The target is hydroxymethylpyrimidine kinase from Campylobacter, an enzyme of thiamine biosynthesis. The site considered here is formed mainly by loops and strands, and it mixes nonpolar side chains with acidic and basic ones.

Target sequence: MKNILIIAGSDSAGGAGAQADIKTCEAFGCYSATAITVFVCENTQVTYDISSVPASCVDSQIRGITEELKIDAVKIGMLFDVQTIKVVEKWLPKFNVPIVIDPVCISKSNVKLIKDDAIDALRGILKFATIATPNRYEAQALFHNDFSSLVCDVIVKKHVVNGESIDTLHKKDGSQLNFATALADPFIMHGAGCTFSTAIACCLAQGLSLEESVTKAKNYVYQAIKTGLETKFGKTLLNHKVKI

Starting minibinder, 65 residues: GRPRRYVDKMQLSRDKYIVIYLYEDIGPEDEEDREYEVVTYGKNGVLKTQELTHKQLIAYLFKYH

Here is the predicted structure of the unmutated complex.
């Protein structure tokens, strides 16, 4: 069994953040341990509060986990502020395993989710990643859409062509690959991004190639959306229990 | 109503999408003081209109990152 270190926010809705990461690790036969960076107090329709975890507490969580577990891969999700990014930056050089960074900073509607100094700090840790999983707007902000001189492999998430969902992998060697699935309905679901990046981390920990890992992750997310859970608000949560 | 400008559109499903507008009647350069209108469209027109602060918009959009 492979051990995944999750550094991410907590989502009370259960569909995203560390909750999605734990559920994804279970589906892939991995064990997860979590260092929580922020509490997002929400359901899929409304967010009531966002409460930061002190950076020293994030540090203590990572310390406690790494003292007990041999880490086989690291997944980085929402870090939220500069102080937490700096704590993570201290730890990342100590890991000699796959590191997947979901560089959460700009929404799919091109709205900044964190401050500019935090975006700069987030860009600074990408050199430690095996792969970063930005959306198109994050790819612009973090890489200026210039993939000719990458510090890590980068998969730019989701654009739609002829009813297909396409992700584009830009490799450090200059090559690129497209990965496609049908476009699930709904097109966007709470937690899909977190689930995708963690599925990649699980597959890499298990020894799959990057290309195999992206393929499995994309298919898993497609099925999780397609068979999503009906709630009081409709089909609003991923089915993380889909078989791989 | 309040003067506004288009920011973006996000397709949520086959028949449902949102449009995000920034209100222009607020002059501060600080992003935290900005206010937005989010209009949700369904198959038959407008389902919902919301006025959101910057913090509320960030929280709203985190659901879909």
């Amino acid at each position: 069994m492979k051990n995944i270190l999750i550094i991410a926010g907590s989502d009370s809705a259960g569909g995203a953040g560390a909750q999605a990461d734990i559920k994804t690790c279970e589906a892939f036969g991995c064990y997860s341990a979590t260092a929580i960076t922020v509490f997002v107090c929400e359901n899929t329709q409304v967010t009531y509060d966002i409460s930061s975890v002190p950076a020293s507490c994030v540090d203590s969580q990572i310390r406690g986990i790494t003292e007990e577990l041999k880490i086989d891969a690291v997944k980085i999700g929402m870090l939220f502020d500069v102080q937490t990014i700096k704590v993570v930056e201290k730890w990342l050089p100590k890991f000699n395993v796959p590191i997947v960074i979901d560089p959460v900073c700009i929404s799919k509607s091109n709205v900044k989710l964190i401050k500019d100094d935090a975006i700069d700090a987030l860009r600074g840790i990408l050199k430690f990643a095996t792969i970063a999983t930005p959306n198109r707007y994050e790819a612009q902000a973090l890489f200026h859409n210039d993939f000719s001189s990458l510090v890590c492999d980068v998969i730019v998430k989701k654009h739609v062509v002829n009813g297909e969902s396409i992700d584009t992998l830009h490799k450090k060697d200059g090559s690129q690959l497209n990965f496609a699935t049908a476009l699930a309905d709904p097109f966007i679901m709470h937690g899909a991004g977190c689930t995708f990046s963690t599925a990649i981390a699980c597959c890499l920990a298990q020894g799959l190639s990057l290309e195999e890992s992206v393929t499995k992750a994309k298919n898993y997310v497609y099925q999780a959306i397609k068979t999503g859970l009906e709630t009081k608000f409709g089909k609003t949560l991923l089915n993380h229990k889909v078989k791989i | 109503g309040r003067p506004r400008r288009y920011v973006d559109k996000m397709q949520l499903s086959r028949d449902k999408y949102i449009v995000i507008y920034l209100y222009e009647d607020i002059g501060p350069e600080d992003e935290e003081d900005r206010e937005y209108e989010v209009v949700t469209y369904g198959k038959n027109g407008v389902l919902k209109t919301q006025e959101l602060t910057h913090k509320q918009l960030i929280a709203y959009l985190f659901k879909y990152h």

All structures and effects on binding described here are computed, not measured. Each candidate is made from the parent sequence, the best design up to that point, and is compared with it. Edited residues always belong to the binder. The starting design cannot be placed reliably on the target.

## Candidate 1: Gln11Leu/Tyr60Asn

Gln11 in the first strand becomes leucine, and Tyr60 in the helix becomes asparagine. Neither has assignable contacts in the starting design. The candidate is a poorer predicted binder and is discarded. Its placement is also uncertain, so contacts cannot explain the result.

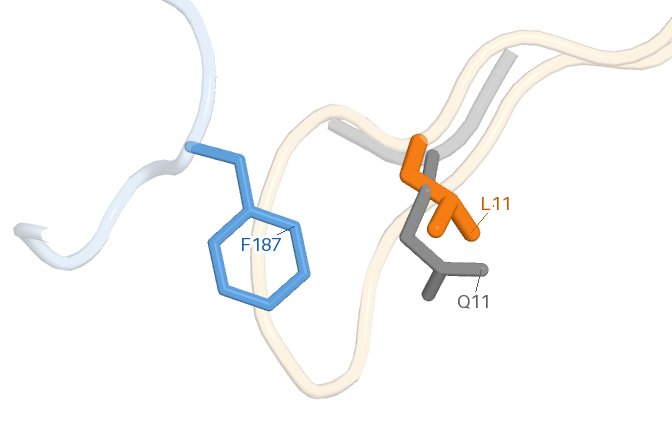
Gln11Leu is shown with target Phe187, with the old side chain in gray, the new one in orange and the target residue in blue. Here and below, any dashes link polar atoms that lie close in one sampled model; the text goes by what most predictions agree on, which may be fewer bonds.

## Candidate 2: Asp8Lys/Ser13Val

These edits reverse a charge and remove a hydroxyl in the first strand, where neither original residue has a defined partner. Predicted binding is reduced, and the parent sequence stands. No dependable binding mode emerges to account for the loss.

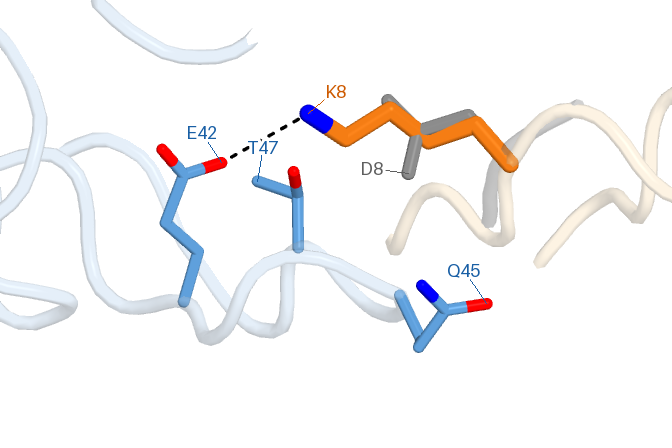
Asp8Lys is shown with target Glu42, Gln45 and Thr47, with the old binder superimposed on the new pose.

## Candidate 3: Lys63Arg

Lys63, near the end of the helix and without assignable contacts, becomes arginine. Predicted binding is improved, and the edit is carried forward.

The binder now takes a defined position. Arg63 forms a salt bridge with target Glu42, hydrogen-bonds to Thr47 and the backbone of Asn43, Thr44 and Gln45, and rests against Gln45 and His190. Since lysine is also positive, the gain probably comes from the guanidinium group, which can donate hydrogen bonds in several directions along this target loop.

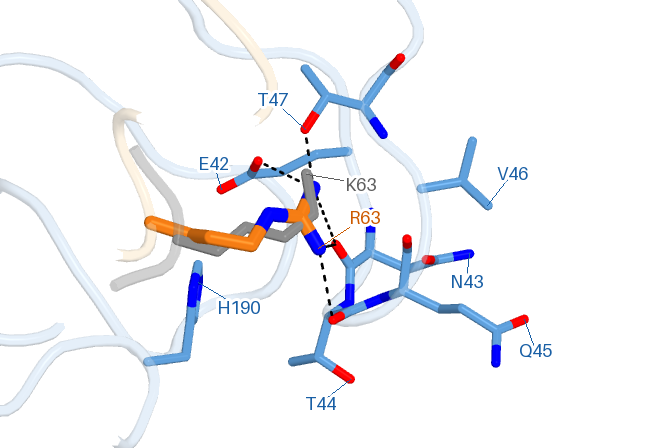
Lys63Arg is shown with target Glu42 through Thr47 and His190.

## Candidate 4: Lys48Arg

Arginine replaces Lys48, a fourth-strand residue that only grazes target Gln45 and Val46. Predicted affinity is higher, and this candidate becomes the parent sequence.

Arg48 lies against target Val46. Elsewhere, binder Gln50 gains a hydrogen bond to the target Gln45 backbone as Arg63 loses its own, and binder Tyr60 replaces Ala59 against target Thr47. The longer side chain may help seat the binder along this target strand.

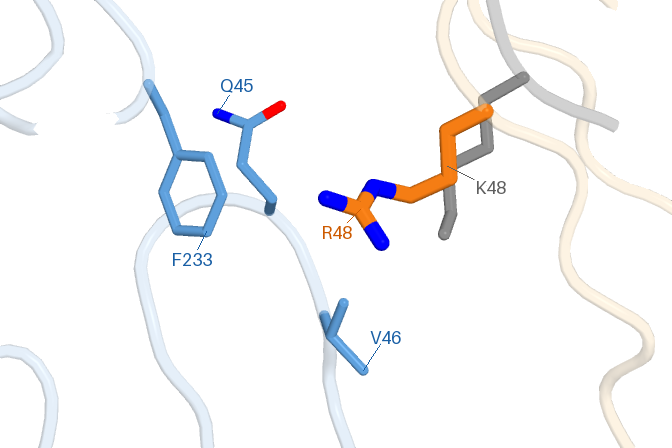
Lys48Arg is shown with target Gln45, Val46 and Phe233.

## Candidate 5: Leu12Arg

Leu12 in the first strand becomes arginine. The leucine contacts target Ile188, while its backbone pairs with that of Phe187 and Ile188. The edit is disfavored by the calculation and is dropped.

Arg12 preserves the backbone pairing but loses the packing against target Ile188. A branched nonpolar side chain probably suits that hydrophobic neighbor better than a charged one.

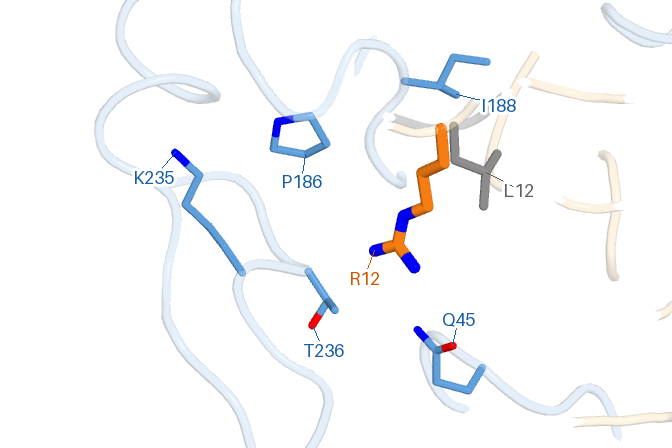
Leu12Arg is shown with target residues including Gln45, Pro186 and Ile188.

## Candidate 6: His65Leu

Leucine replaces the C-terminal His65, which hydrogen-bonds to target Asp102 and contacts Val104. The candidate is expected to be a weaker binder, so histidine stays.

Leu65 still meets target Val104, but its side chain cannot hydrogen-bond to Asp102. Binder Tyr64 also loses a backbone hydrogen bond with target Lys108. Nonpolar contact alone appears insufficient at position 65.

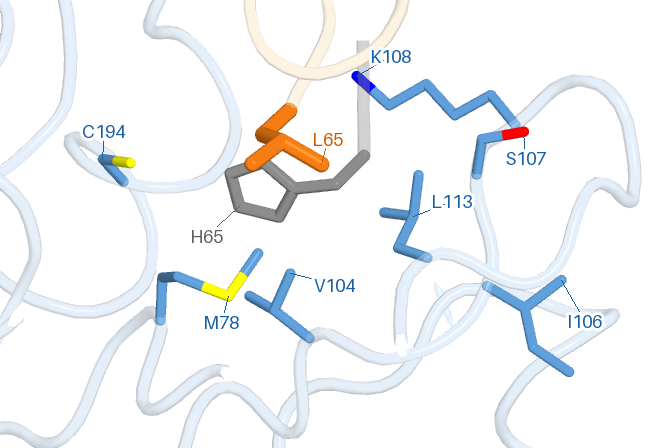
His65Leu is shown with target residues including Met78, Val104 and Lys108.

## Candidate 7: Glu24Leu/Glu32Asp

Both edits fall in loops. Glu24 has no persistent partner on the target, whereas Glu32 forms a salt bridge with target Lys115. Predicted binding is essentially unchanged, and neither edit is adopted.

Leu24 likewise makes no lasting contact, and the shorter Asp32 keeps the salt bridge, which may explain the neutral result.

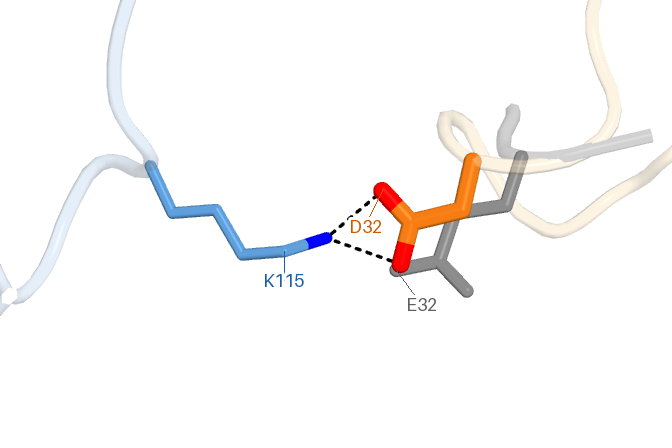
Glu32Asp is shown with target Lys115.

## Candidate 8: Tyr60Ala

Tyr60, which lies on the helix against target Thr47, becomes alanine. Predicted affinity is much lower, and the edit is rejected.

Ala60 hardly reaches target Thr47, and binder Gln50, Arg63 and Tyr64 lose hydrogen bonds to the target backbone at Gln45, Asn43 and Lys108, respectively. New contacts from binder Ala59 and Arg63 do not compensate. The aromatic ring probably both supplies contact surface and helps position the helix.

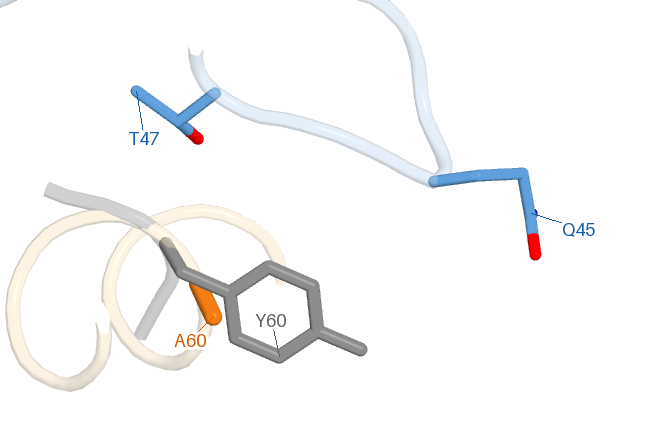
Tyr60Ala is shown with target Gln45 and Thr47.

## Candidate 9: His54Asn/Lys55Arg

These edits alter adjacent helix residues. His54 makes no consistent contact, while Lys55 leans on target Ile50 and hydrogen-bonds to its backbone. The candidate is a better predicted binder, and both edits enter the parent sequence.

Arg55 keeps the lysine's interactions, adds a hydrogen bond to target Ser52 and contacts Phe80. Asn54 has no regular partner at this stage. Farther along the helix, binder Phe62 meets target Gly17, and the binder Arg63 backbone pairs with target Gly191. The broad, flat end of Arg55 offers a plausible explanation, but the effects of the two edits cannot be separated.

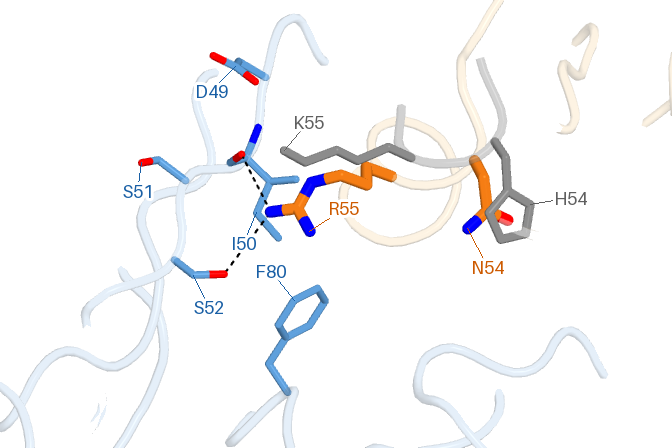
His54Asn/Lys55Arg is shown with target Asp49 through Ser52 and Phe80.

## Candidate 10: Arg14Phe

Phenylalanine replaces loop residue Arg14, which engages target Asp185 through a salt bridge, packing and a backbone hydrogen bond. The calculation shows no clear preference, and arginine is retained.

Phe14 gives up the polar interactions and lies against target Asp185 and Phe187. The added aromatic contact may offset what is lost.

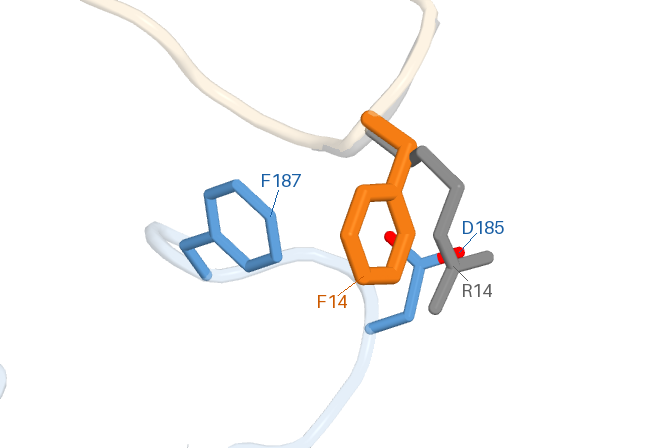
Arg14Phe is shown with target Asp185 and Phe187.

## Candidate 11: Arg14Gly/Leu61Met

Arg14, the partner of target Asp185, becomes glycine. Helix residue Leu61, which contacts target Ser107, Val111 and Leu113, becomes methionine. Predicted binding is reduced, and the pair is discarded.

Gly14 only brushes target Asp185 and Phe187, and Met61 retains just the Ser107 contact. Both positions lose packing, so either or both could be responsible.

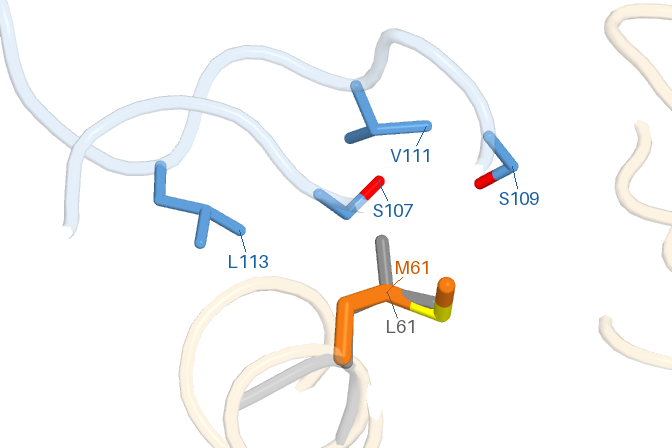
Leu61Met is shown with target Ser107, Ser109, Val111 and Leu113.

## Candidate 12: His65Ile

Isoleucine replaces the terminal His65, which now hydrogen-bonds to target Asp102 and Glu138 and contacts Val104. The candidate is a far poorer predicted binder and is not kept.

Ile65 maintains the contact with target Val104 but bonds to neither carboxylate, and binder Phe62 shifts from target Gly17 to Phe80. Together with His65Leu, this suggests that the acidic part of the site prefers a hydrogen-bond donor to an aliphatic side chain.

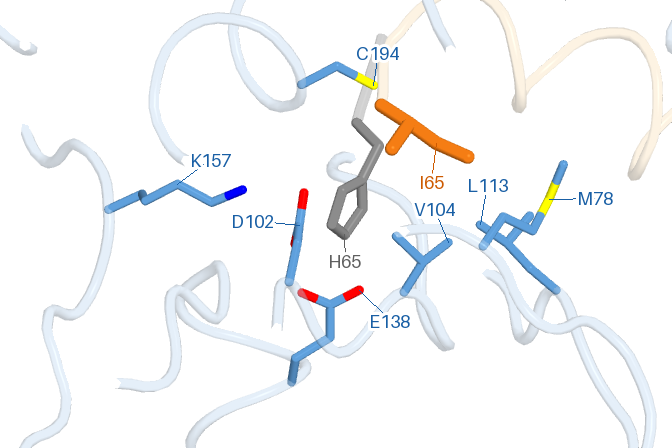
His65Ile is shown with target residues including Asp102, Val104 and Glu138.

## Candidate 13: Val7Trp

Val7, in the first strand and in marginal contact with target Val111, becomes tryptophan. Predicted affinity is lower, and valine stays.

Despite its size, Trp7 also only skims target Val111. Contacts shift elsewhere, with binder Lys16 and Arg63 losing hydrogen bonds to target Gln45 and Gly191, respectively. The bulk may disturb the pose, but local contacts give no clear explanation.

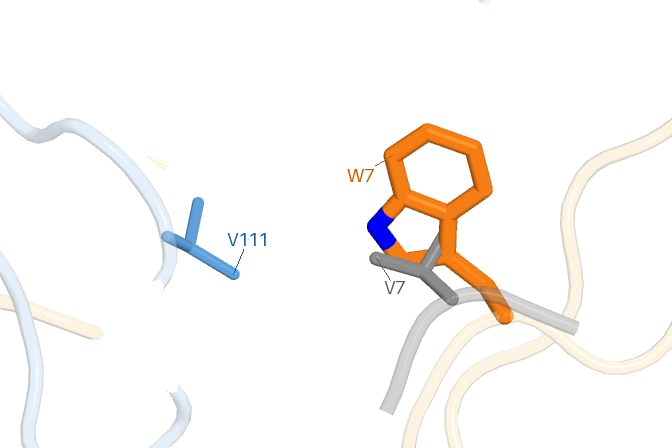
Val7Trp is shown with target Val111.

## Candidate 14: Ala59Glu

Glutamate replaces Ala59, a helix residue that sits against target Val40 and Ile50. The edit is strongly disfavored by the calculation and is dropped.

Glu59 loses both contacts and meets target Thr47 instead. Other interactions also disappear, including the salt bridge from binder Arg14 to target Asp185. A larger, charged side chain probably fits poorly against this nonpolar patch and displaces the binder.

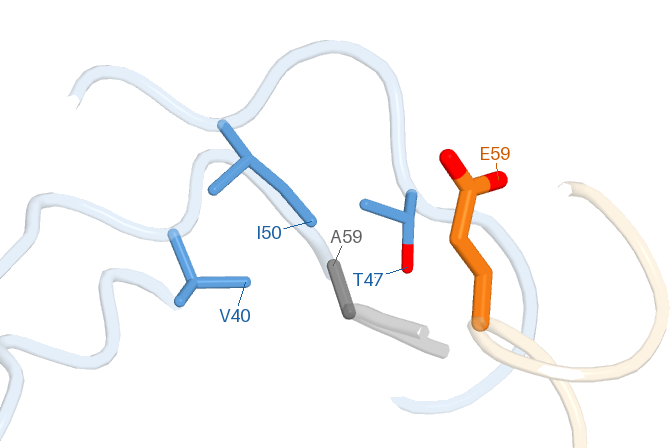
Ala59Glu is shown with target Val40, Thr47 and Ile50.

## Candidate 15: Glu31Thr

Glu31, a loop residue with no sustained target contact, becomes threonine. The candidate is expected to be a stronger binder, and the edit is kept.

Thr31 rests against target Leu113, which plausibly suits a small, methyl-bearing side chain better than a carboxylate. Contacts along the first strand also change and may contribute: binder Val7 engages target Lys108, Asn110 and Val111, while binder Met10 leaves target Ser109 and Ile188.

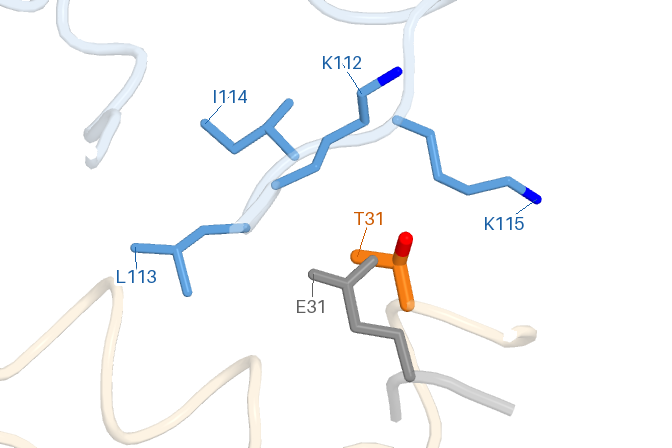
Glu31Thr is shown with target Lys112, Leu113, Ile114 and Lys115.

## Final design

Candidate 15 is the best design overall and carries Glu31Thr/Lys48Arg/His54Asn/Lys55Arg/Lys63Arg. It is a far better predicted binder than the starting design, and its interface is modelled with confidence.

Final sequence: GRPRRYVDKMQLSRDKYIVIYLYEDIGPEDTEDREYEVVTYGKNGVLRTQELTNRQLIAYLFRYH

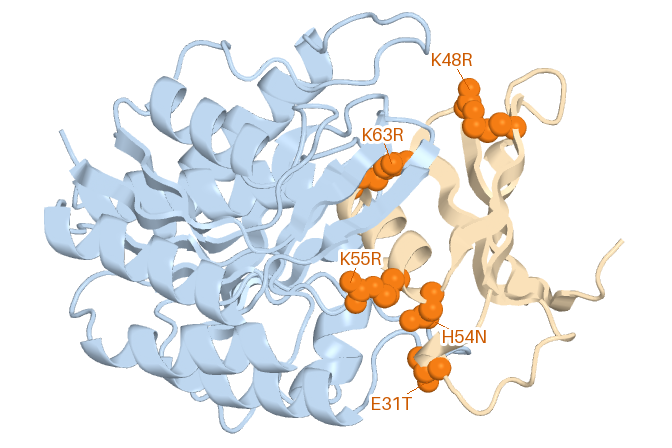
The whole final complex is shown with the target in pale blue, the binder in pale orange and side chains that differ from the start as orange spheres.

## What the predictions favor

The binder's helix and C-terminus carry much of the modelled interface. The predictions favor arginine at position 63 for target Glu42 and the adjoining loop, a large side chain such as tyrosine at 60 for target Thr47, and a small nonpolar one at 59 for target Val40 and Ile50. Position 65 is best served by a hydrogen-bonding residue such as histidine, facing target Asp102. Arg55, which in the final complex reaches target Ser52, Phe80 and Asp81, is favored jointly with Asn54, which there bonds to the target Leu113 backbone. Binder Ile58, Phe62 and Tyr64 add hydrophobic packing, although no edit tests them.

Outside the helix, the predictions favor arginine at 48 beside target Gln45 and Val46, leucine at 12 against target Ile188, and threonine at 31 against target Leu113. Position 14 accepts arginine or phenylalanine, and position 32 appears to accept either acidic residue opposite target Lys115.

The edits most costly to predicted binding are glutamate at 59, alanine at 60 and isoleucine at 65. The predictions also argue against leucine at 65, arginine at 12 and tryptophan at 7.